# A nanobody against a PepSY-like domain protein

The target is a putative beta-lactamase-inhibitor-like PepSY-like domain-containing protein from Sphingobacteriaceae.

Target sequence: MKTQILKLAFLAAVSFSAMSCDDDKVIGETELPQASRDFLATHFAGVNVTRIEKETNNYSVHLSNRTEVDFNNSGEWTEVDGEDGVSIPTSFILPQIVAYVEDNYSGNPINGIEKVPAGFDVDLVRQDIDLVFGQDGNFVRVDP

Starting nanobody, numbered sequentially like the target: EVQLVESGGGLVQAGGSLRLSCVASGIGASVDNMAWYRQPPGNERDWVATIAPKSIDYADSVKGRFTVSRDNAKNTLYLQMNSLEPEDTATYYCWDIFDSIWGQGTLVTVSS

Modelled complex:
Amino acid sequence: MKTQILKLAFLAAVSFSAMSCDDDKVIGETELPQASRDFLATHFAGVNVTRIEKETNNYSVHLSNRTEVDFNNSGEWTEVDGEDGVSIPTSFILPQIVAYVEDNYSGNPINGIEKVPAGFDVDLVRQDIDLVFGQDGNFVRVDP
Amino acid sequence: EVQLVESGGGLVQAGGSLRLSCVASGIGASVDNMAWYRQPPGNERDWVATIAPKSIDYADSVKGRFTVSRDNAKNTLYLQMNSLEPEDTATYYCWDIFDSIWGQGTLVTVSS
């Protein structure tokens, strides 16, 4: 059996940082868009920001609980990636997505979510799989 | 370790029907979270259907013609294929989502 090195989403996030150009810089919290600061205050209350990087087309926010939150230049979240083995808050996730995971993957909470052109990719704490959802939150398929 | 064995493939005329089976065996085997994929000749593997405890979902190309079901007592997954078309010709695989295990596949050929 192939090893579960297929946590490629985690490795890909690290690789994105390694591929950064001169445009990347560490910034202060007041330099985040207001929408991003509101998002963090609402959904990650009590969790401190430890580092913010401004990249060409995004902001990458590192939190004290080892969660990484990416925002686009308008300040809207694009990816939330929890520490391996740790769930993320679900209050910002479409209810249909949360319900599907609870109904069909009981005991295996959401570890990460990424907005993609066709909808959302969701990964879980205990399995190296991607759950694919459409833009409206309807389940599409499971990818290996 | 879990093993999957597909069966039921063969040659069938367009408009016909065929039922595939996928038997899961081994310690911890279940058919609660499974998928069907197919690989047309010379092409990549395409998603066909997914079955989970409270959901069954189909690719648009097979909706209304294919039906997934299971028999938990036999650890067996089924794919009922009706109104078959030549473009349904492929090797069909079952996939155990939790264990990330594939069967070896069963060939379906639909002749016109």

All structures and binding outcomes here are computed predictions, not measurements.

## CDR3 and CDR2 at the strand and the helix

W95I, in the binder's CDR3, is predicted to be strongly unfavorable for binding compared with the reference, the best design so far and at this point the starting one. W95 lies against V142, D143 and P144 at the end of the target's last strand. With isoleucine, no reliable complex emerges. A compact branched side chain probably cannot cover the surface that the broad indole ring spans.

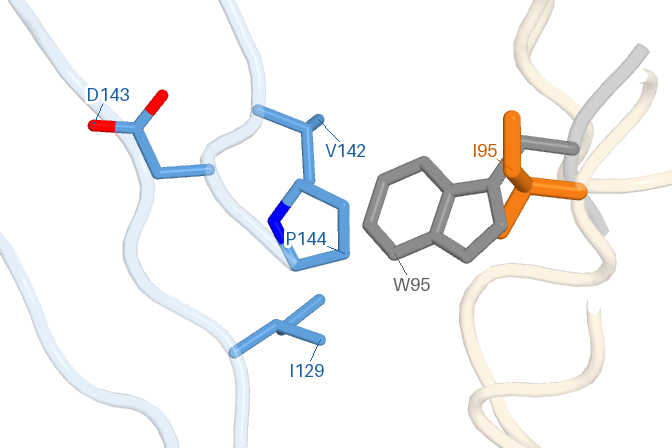
W95I beside target I129, V142, D143 and P144, with the old side chain gray, the new one orange and target residues blue. Each close-up shows one of several predicted models, with close polar atoms joined by dashes; the text goes by what most predictions agree on, which may be fewer bonds.

Where P53S/K54R is made in CDR2, the binder's predicted affinity falls steeply. Binder P53 rests on N104 of the target helix, while K54 forms a salt bridge with target D103 and hydrogen-bonds through its own backbone to N104. The variant has no dependable pose. Serine may loosen the loop and arginine reshapes the charged tip, but this step cannot separate their effects.

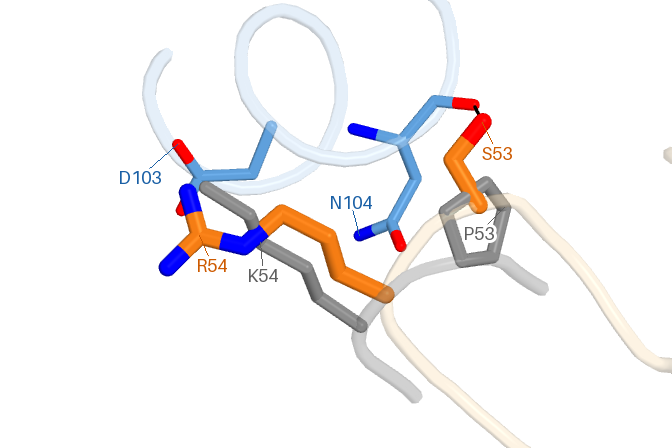
P53S/K54R beside target D103 and N104.

With A52Y, binding is expected to drop far below that of the reference. The methyl group of this CDR2 alanine sits against target N104, and the tyrosine variant cannot be placed with confidence. There is probably too little room for a ring where the loop approaches the helix.

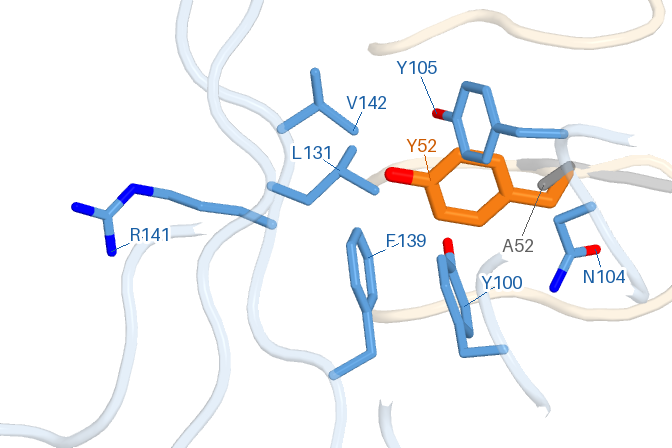
A52Y laid onto the earlier design's pose, among target residues including Y100, N104, Y105 and F139.

Following K54I, the target is predicted to be bound much less well. Isoleucine has no charge to pair with target D103 and is shorter and more branched than lysine. The binding mode becomes uncertain, which suggests that this polar part of the helix suits a long, flexible, positive side chain.

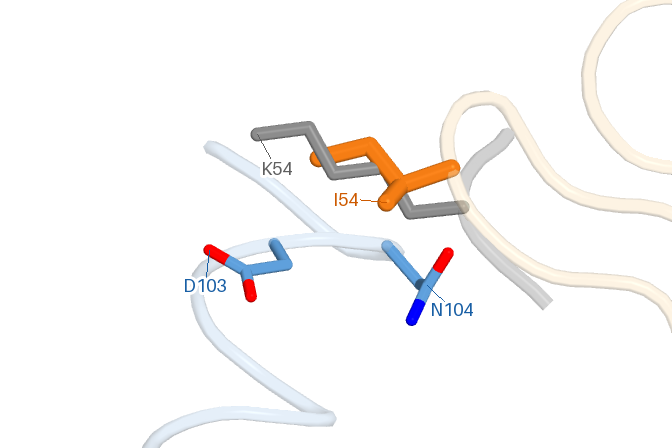
K54I beside target D103 and N104.

Under T50I/F98L, the modelled interaction is heavily disfavored. In the reference, T50 of CDR2 touches target F139, and F98 of CDR3 lies against target Y105 and Q127. One substitution replaces a hydroxyl with more hydrocarbon, and the other exchanges a ring for a branched chain. No convincing pose remains to show which is responsible.

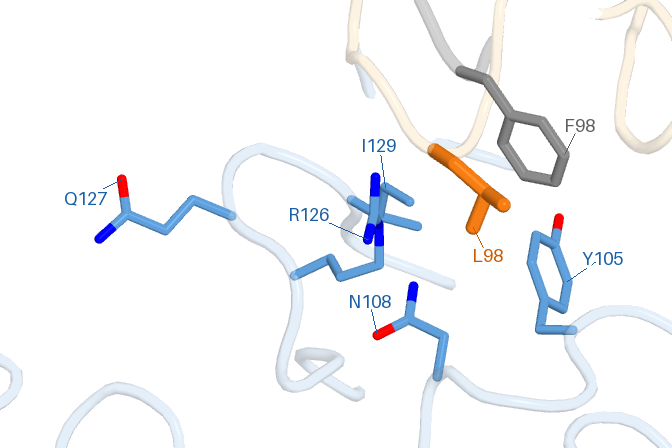
F98L beside target Y105, Q127 and I129.

## CDR1 and the margins of the interface

N33Q, in CDR1, is predicted to be unfavorable for binding. Binder N33 hydrogen-bonds to the backbone of target N104. Glutamine offers the same amide one carbon farther out, yet gives no settled complex. A backbone partner has little freedom to move, so the extra reach and flexibility may spoil the bond.

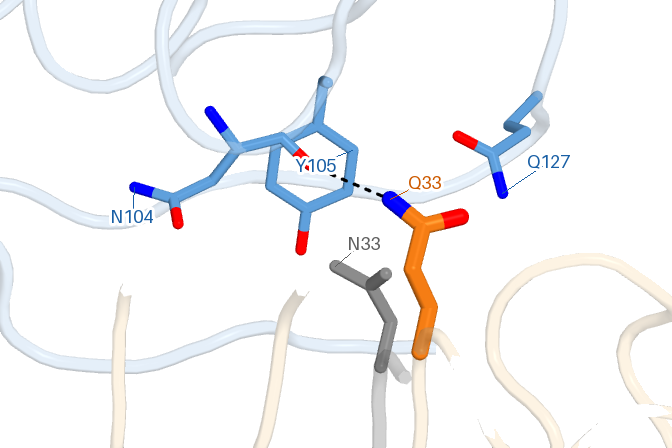
N33Q beside target N104, Y105 and Q127.

Where S100I is made in CDR3, predicted affinity drops sharply. Binder S100 has no persistent contact with the target, and the variant yields no trustworthy pose, so contacts do not explain the loss. An effect on the shape of the loop is possible.

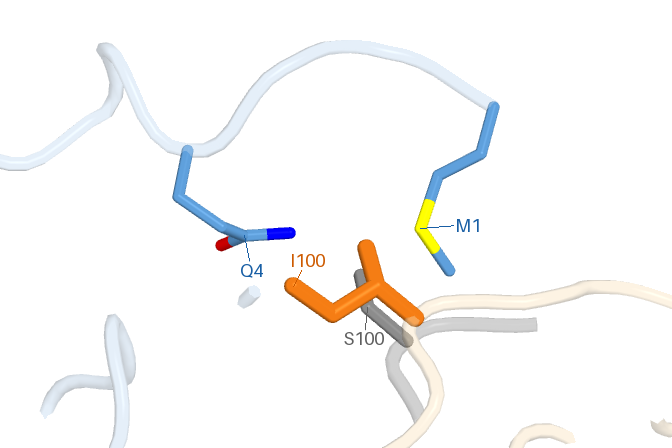
S100I laid onto the earlier design's pose, with target M1 and Q4.

With D57S/D99L, binding is expected to decrease relative to the reference. D57 of CDR2 leans on target F139, whereas D99 of CDR3 makes no lasting contact. The pair removes negative charge, shortens one side chain and makes the other hydrophobic. The resulting pose is uncertain, and neither substitution can be singled out.

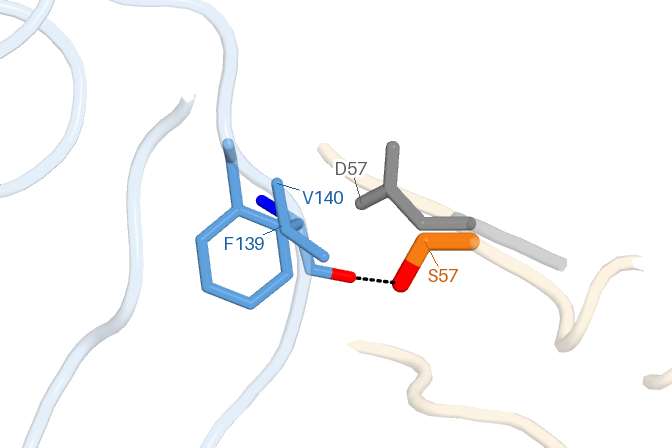
D57S beside target F139 and V140.

Following P53K/F98M, the target is predicted to be bound less well. The binder gives up the rigid proline on target N104 and the flat ring on target Y105 and Q127, receiving flexible chains in both places. Lost rigidity at either site could be why no clear pose appears.

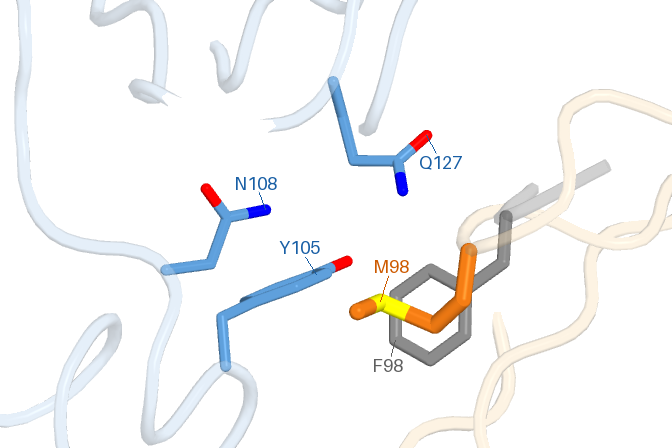
F98M beside target Y105, N108 and Q127.

Under N33H/D99N, the modelled interaction is favored, and this variant becomes the reference. Binder H33 keeps the hydrogen bond to the backbone of target N104 and adds packing against Y105. Unlike glutamine, histidine holds its polar atoms in a rigid ring that can also lie on an aromatic neighbor. Binder N99, like the aspartate before it, has no steady partner. The new contact makes H33 the likelier contributor, although the removed charge may also matter.

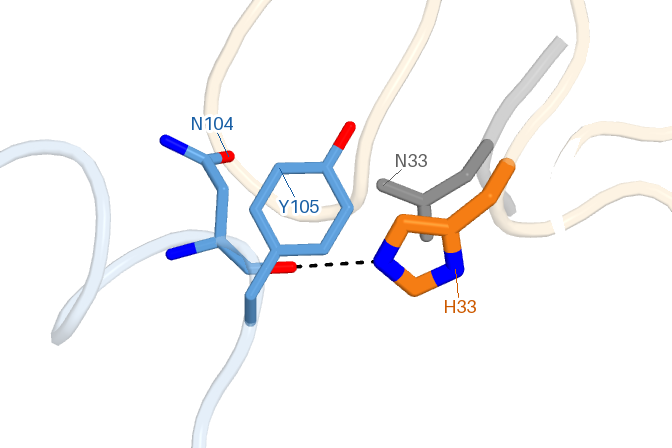
N33H beside target N104 and Y105.

## CDR2 and its neighbors along the helix and strand edge

S55Q, in CDR2, is predicted to be roughly neutral for binding and is not carried forward. In the reference, S55 touches target Y100 and hydrogen-bonds through its backbone to N104. Glutamine keeps the first contact and loses the second, while binder Y37 and T50 gain packing on target P144 and V142, respectively. The gains and the loss appear to balance.

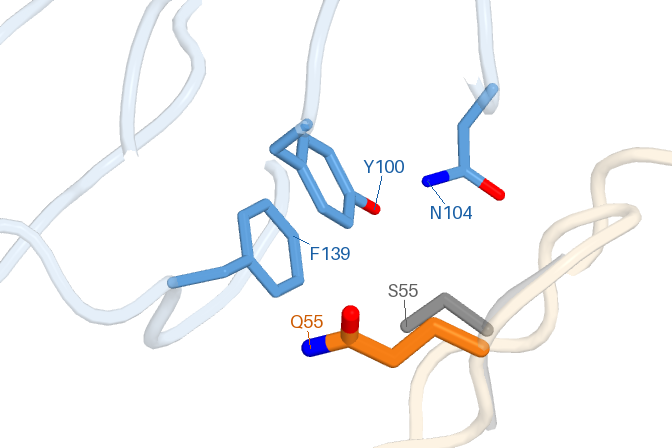
S55Q beside target Y100, N104 and F139.

Where H33M/K54Y is made, predicted affinity falls a long way, and the binder finds no reliable placement. Methionine cannot reproduce the histidine's hydrogen bond to the backbone of target N104, and tyrosine cannot form the lysine's salt bridge with target D103. Either loss could suffice, and the earlier K54I step already marks position 54 as sensitive.

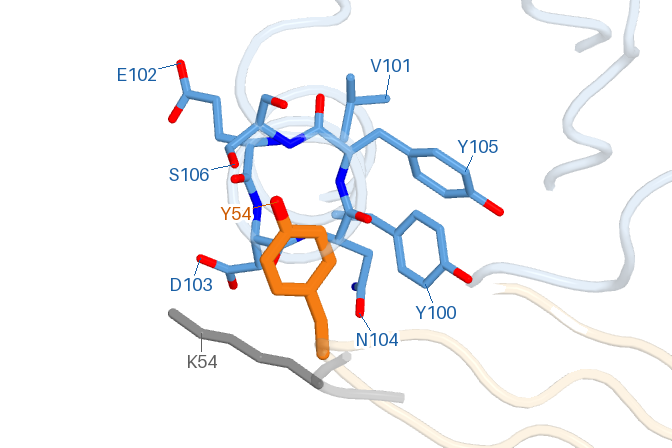
K54Y laid onto the earlier design's pose, beside target residues including D103, N104 and Y105.

With S55K/F98Y, binding is expected to be far weaker than that of the reference. A long cation replaces the serine at target Y100 and N104, and a hydroxyl is added to the ring that meets target Y105 and Q127. Either group might be awkward to accommodate, but without a credible pose the cause stays open.

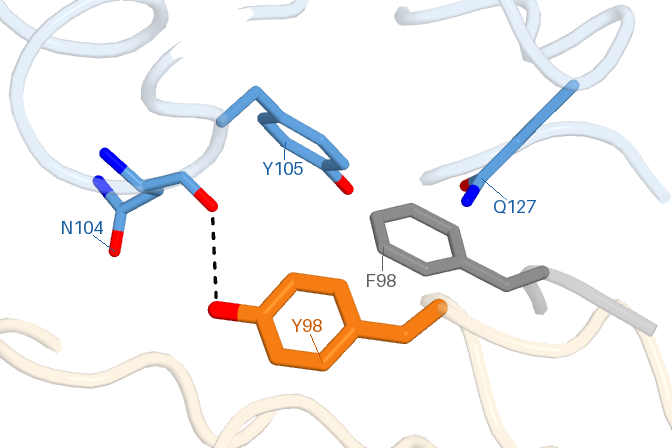
F98Y beside target N104, Y105 and Q127.

Following D57N, the target is predicted to be bound much better, and the variant becomes the reference. Binder D57 only packs against target F139. N57 packs against both F139 and V140 and hydrogen-bonds to the backbone of each, while binder S55 gains a hydrogen bond to target Y100. The two side chains are nearly identical in shape, but an amide can donate hydrogen bonds as well as accept them. That probably suits the exposed backbone at the start of this strand far better than a carboxylate does.

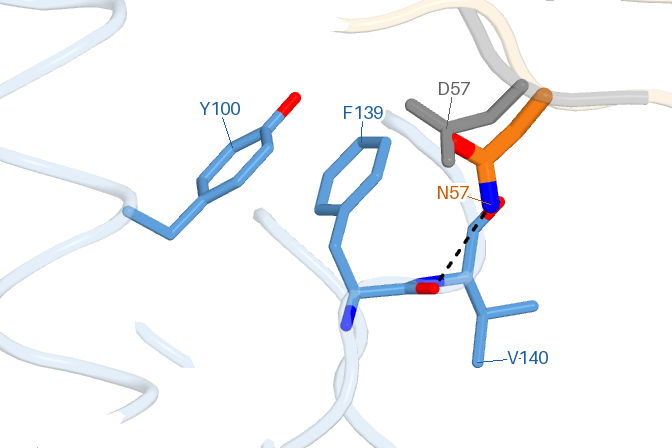
D57N beside target Y100, F139 and V140.

## The loop contacts of CDR3 and the helix contact of CDR2

Under I97G, the modelled interaction is strongly disfavored. In the reference, this CDR3 isoleucine sits against the hydrophobic pair I129 and V142 of the target. Glycine removes the side chain and frees the backbone, and no well-defined complex results. Both the uncovered patch and a looser loop are plausible costs.

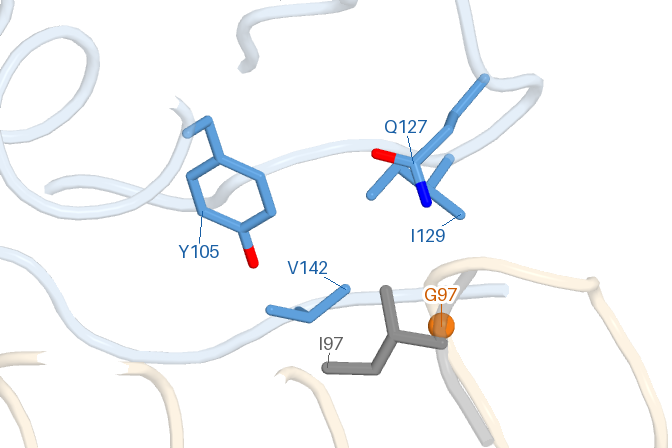
I97G beside target Y105, Q127, I129 and V142.

F98W is predicted to be about neutral for binding, so the reference stands. Tryptophan retains the phenylalanine's contacts with target Y105 and Q127 and extends to N108. These target loops evidently have room for a larger ring, but the added contact brings no clear benefit.

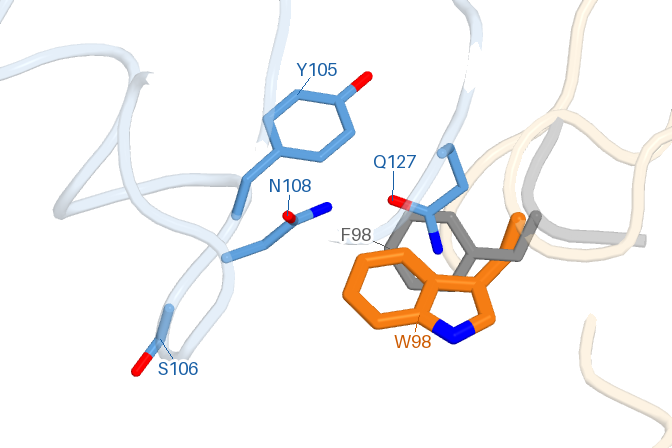
F98W beside target Y105, S106, N108 and Q127.

Where K54R is made alone, predicted affinity slips. Arginine keeps the hydrogen bond from the binder's backbone to target N104, but trades the lysine's packing and salt bridge at D103 for a hydrogen bond to that residue's backbone. Nearby, binder N57 loses its bond to the backbone of target V140. Charge alone is therefore insufficient, and the broader guanidinium group seems to disturb the seating of CDR2.

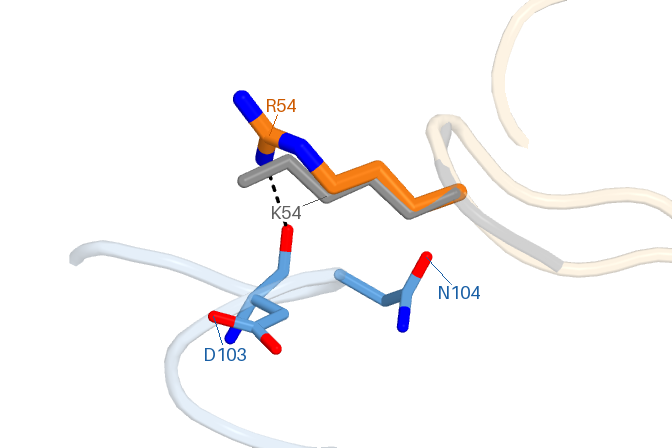
K54R beside target D103 and N104.

With F98L alone, binding is expected to increase, and the variant becomes the reference. Leucine touches target Y105 and Q127 just as phenylalanine does, so the contacts do not explain the gain, though a closer fit is conceivable. The result casts suspicion on T50I in the earlier T50I/F98L pair, with the caveat that the surrounding design has since changed.

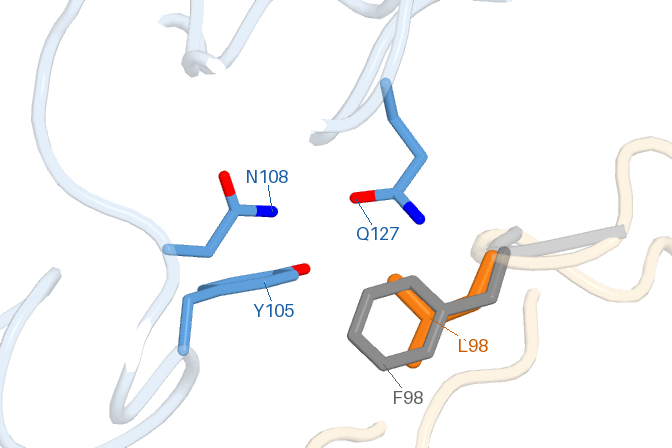
F98L beside target Y105, N108 and Q127.

## The interface as a whole

The best design overall carries N33H/D57N/F98L/D99N. It is predicted to bind far better than the starting nanobody, and its interface is modelled with confidence.

Final sequence: EVQLVESGGGLVQAGGSLRLSCVASGIGASVDHMAWYRQPPGNERDWVATIAPKSINYADSVKGRFTVSRDNAKNTLYLQMNSLEPEDTATYYCWDILNSIWGQGTLVTVSS

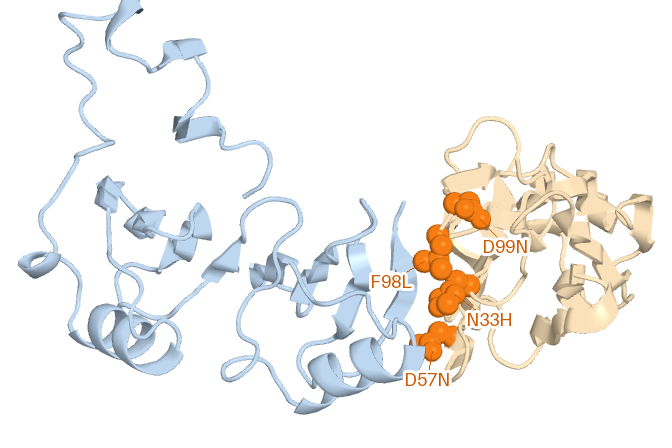
The final complex, with the target pale blue, the binder pale orange and the side chains that differ from the start as orange spheres.

Along the target's last strand and adjoining loops, the predictions favor hydrophobic cover combined with hydrogen bonds to backbone. Binder W95 and I97 cover target I129 and V142, and each position appears to need its bulk. An amide at binder position 57, bonding to the backbone of target F139 and V140, gives the largest predicted gain. Binder T50 rests on target F139, and the framework contributes through Y37 at the backbone of V142, W47 on V140 and R141, and W102 on P144.

At the helix, the predictions favor small size and exact geometry: alanine at binder position 52, the original proline at 53 (changed only in pairs), and serine at 55, where glutamine is also tolerated. Lysine is preferred at 54, against target D103, although its salt bridge is not evident in the final model. Histidine at 33, introduced together with N99, serves both target N104 and Y105. Against target Y105 and Q127, position 98 does better with leucine than with phenylalanine or tryptophan.

The predictions argue against shrinking binder residues 95 or 97, placing a large ring at 52, keeping a carboxylate at 57, or putting isoleucine at 54 or 100. Even the conservative exchanges N33Q and K54R are expected to weaken binding, so similar chemistry is no substitute for the right reach and shape.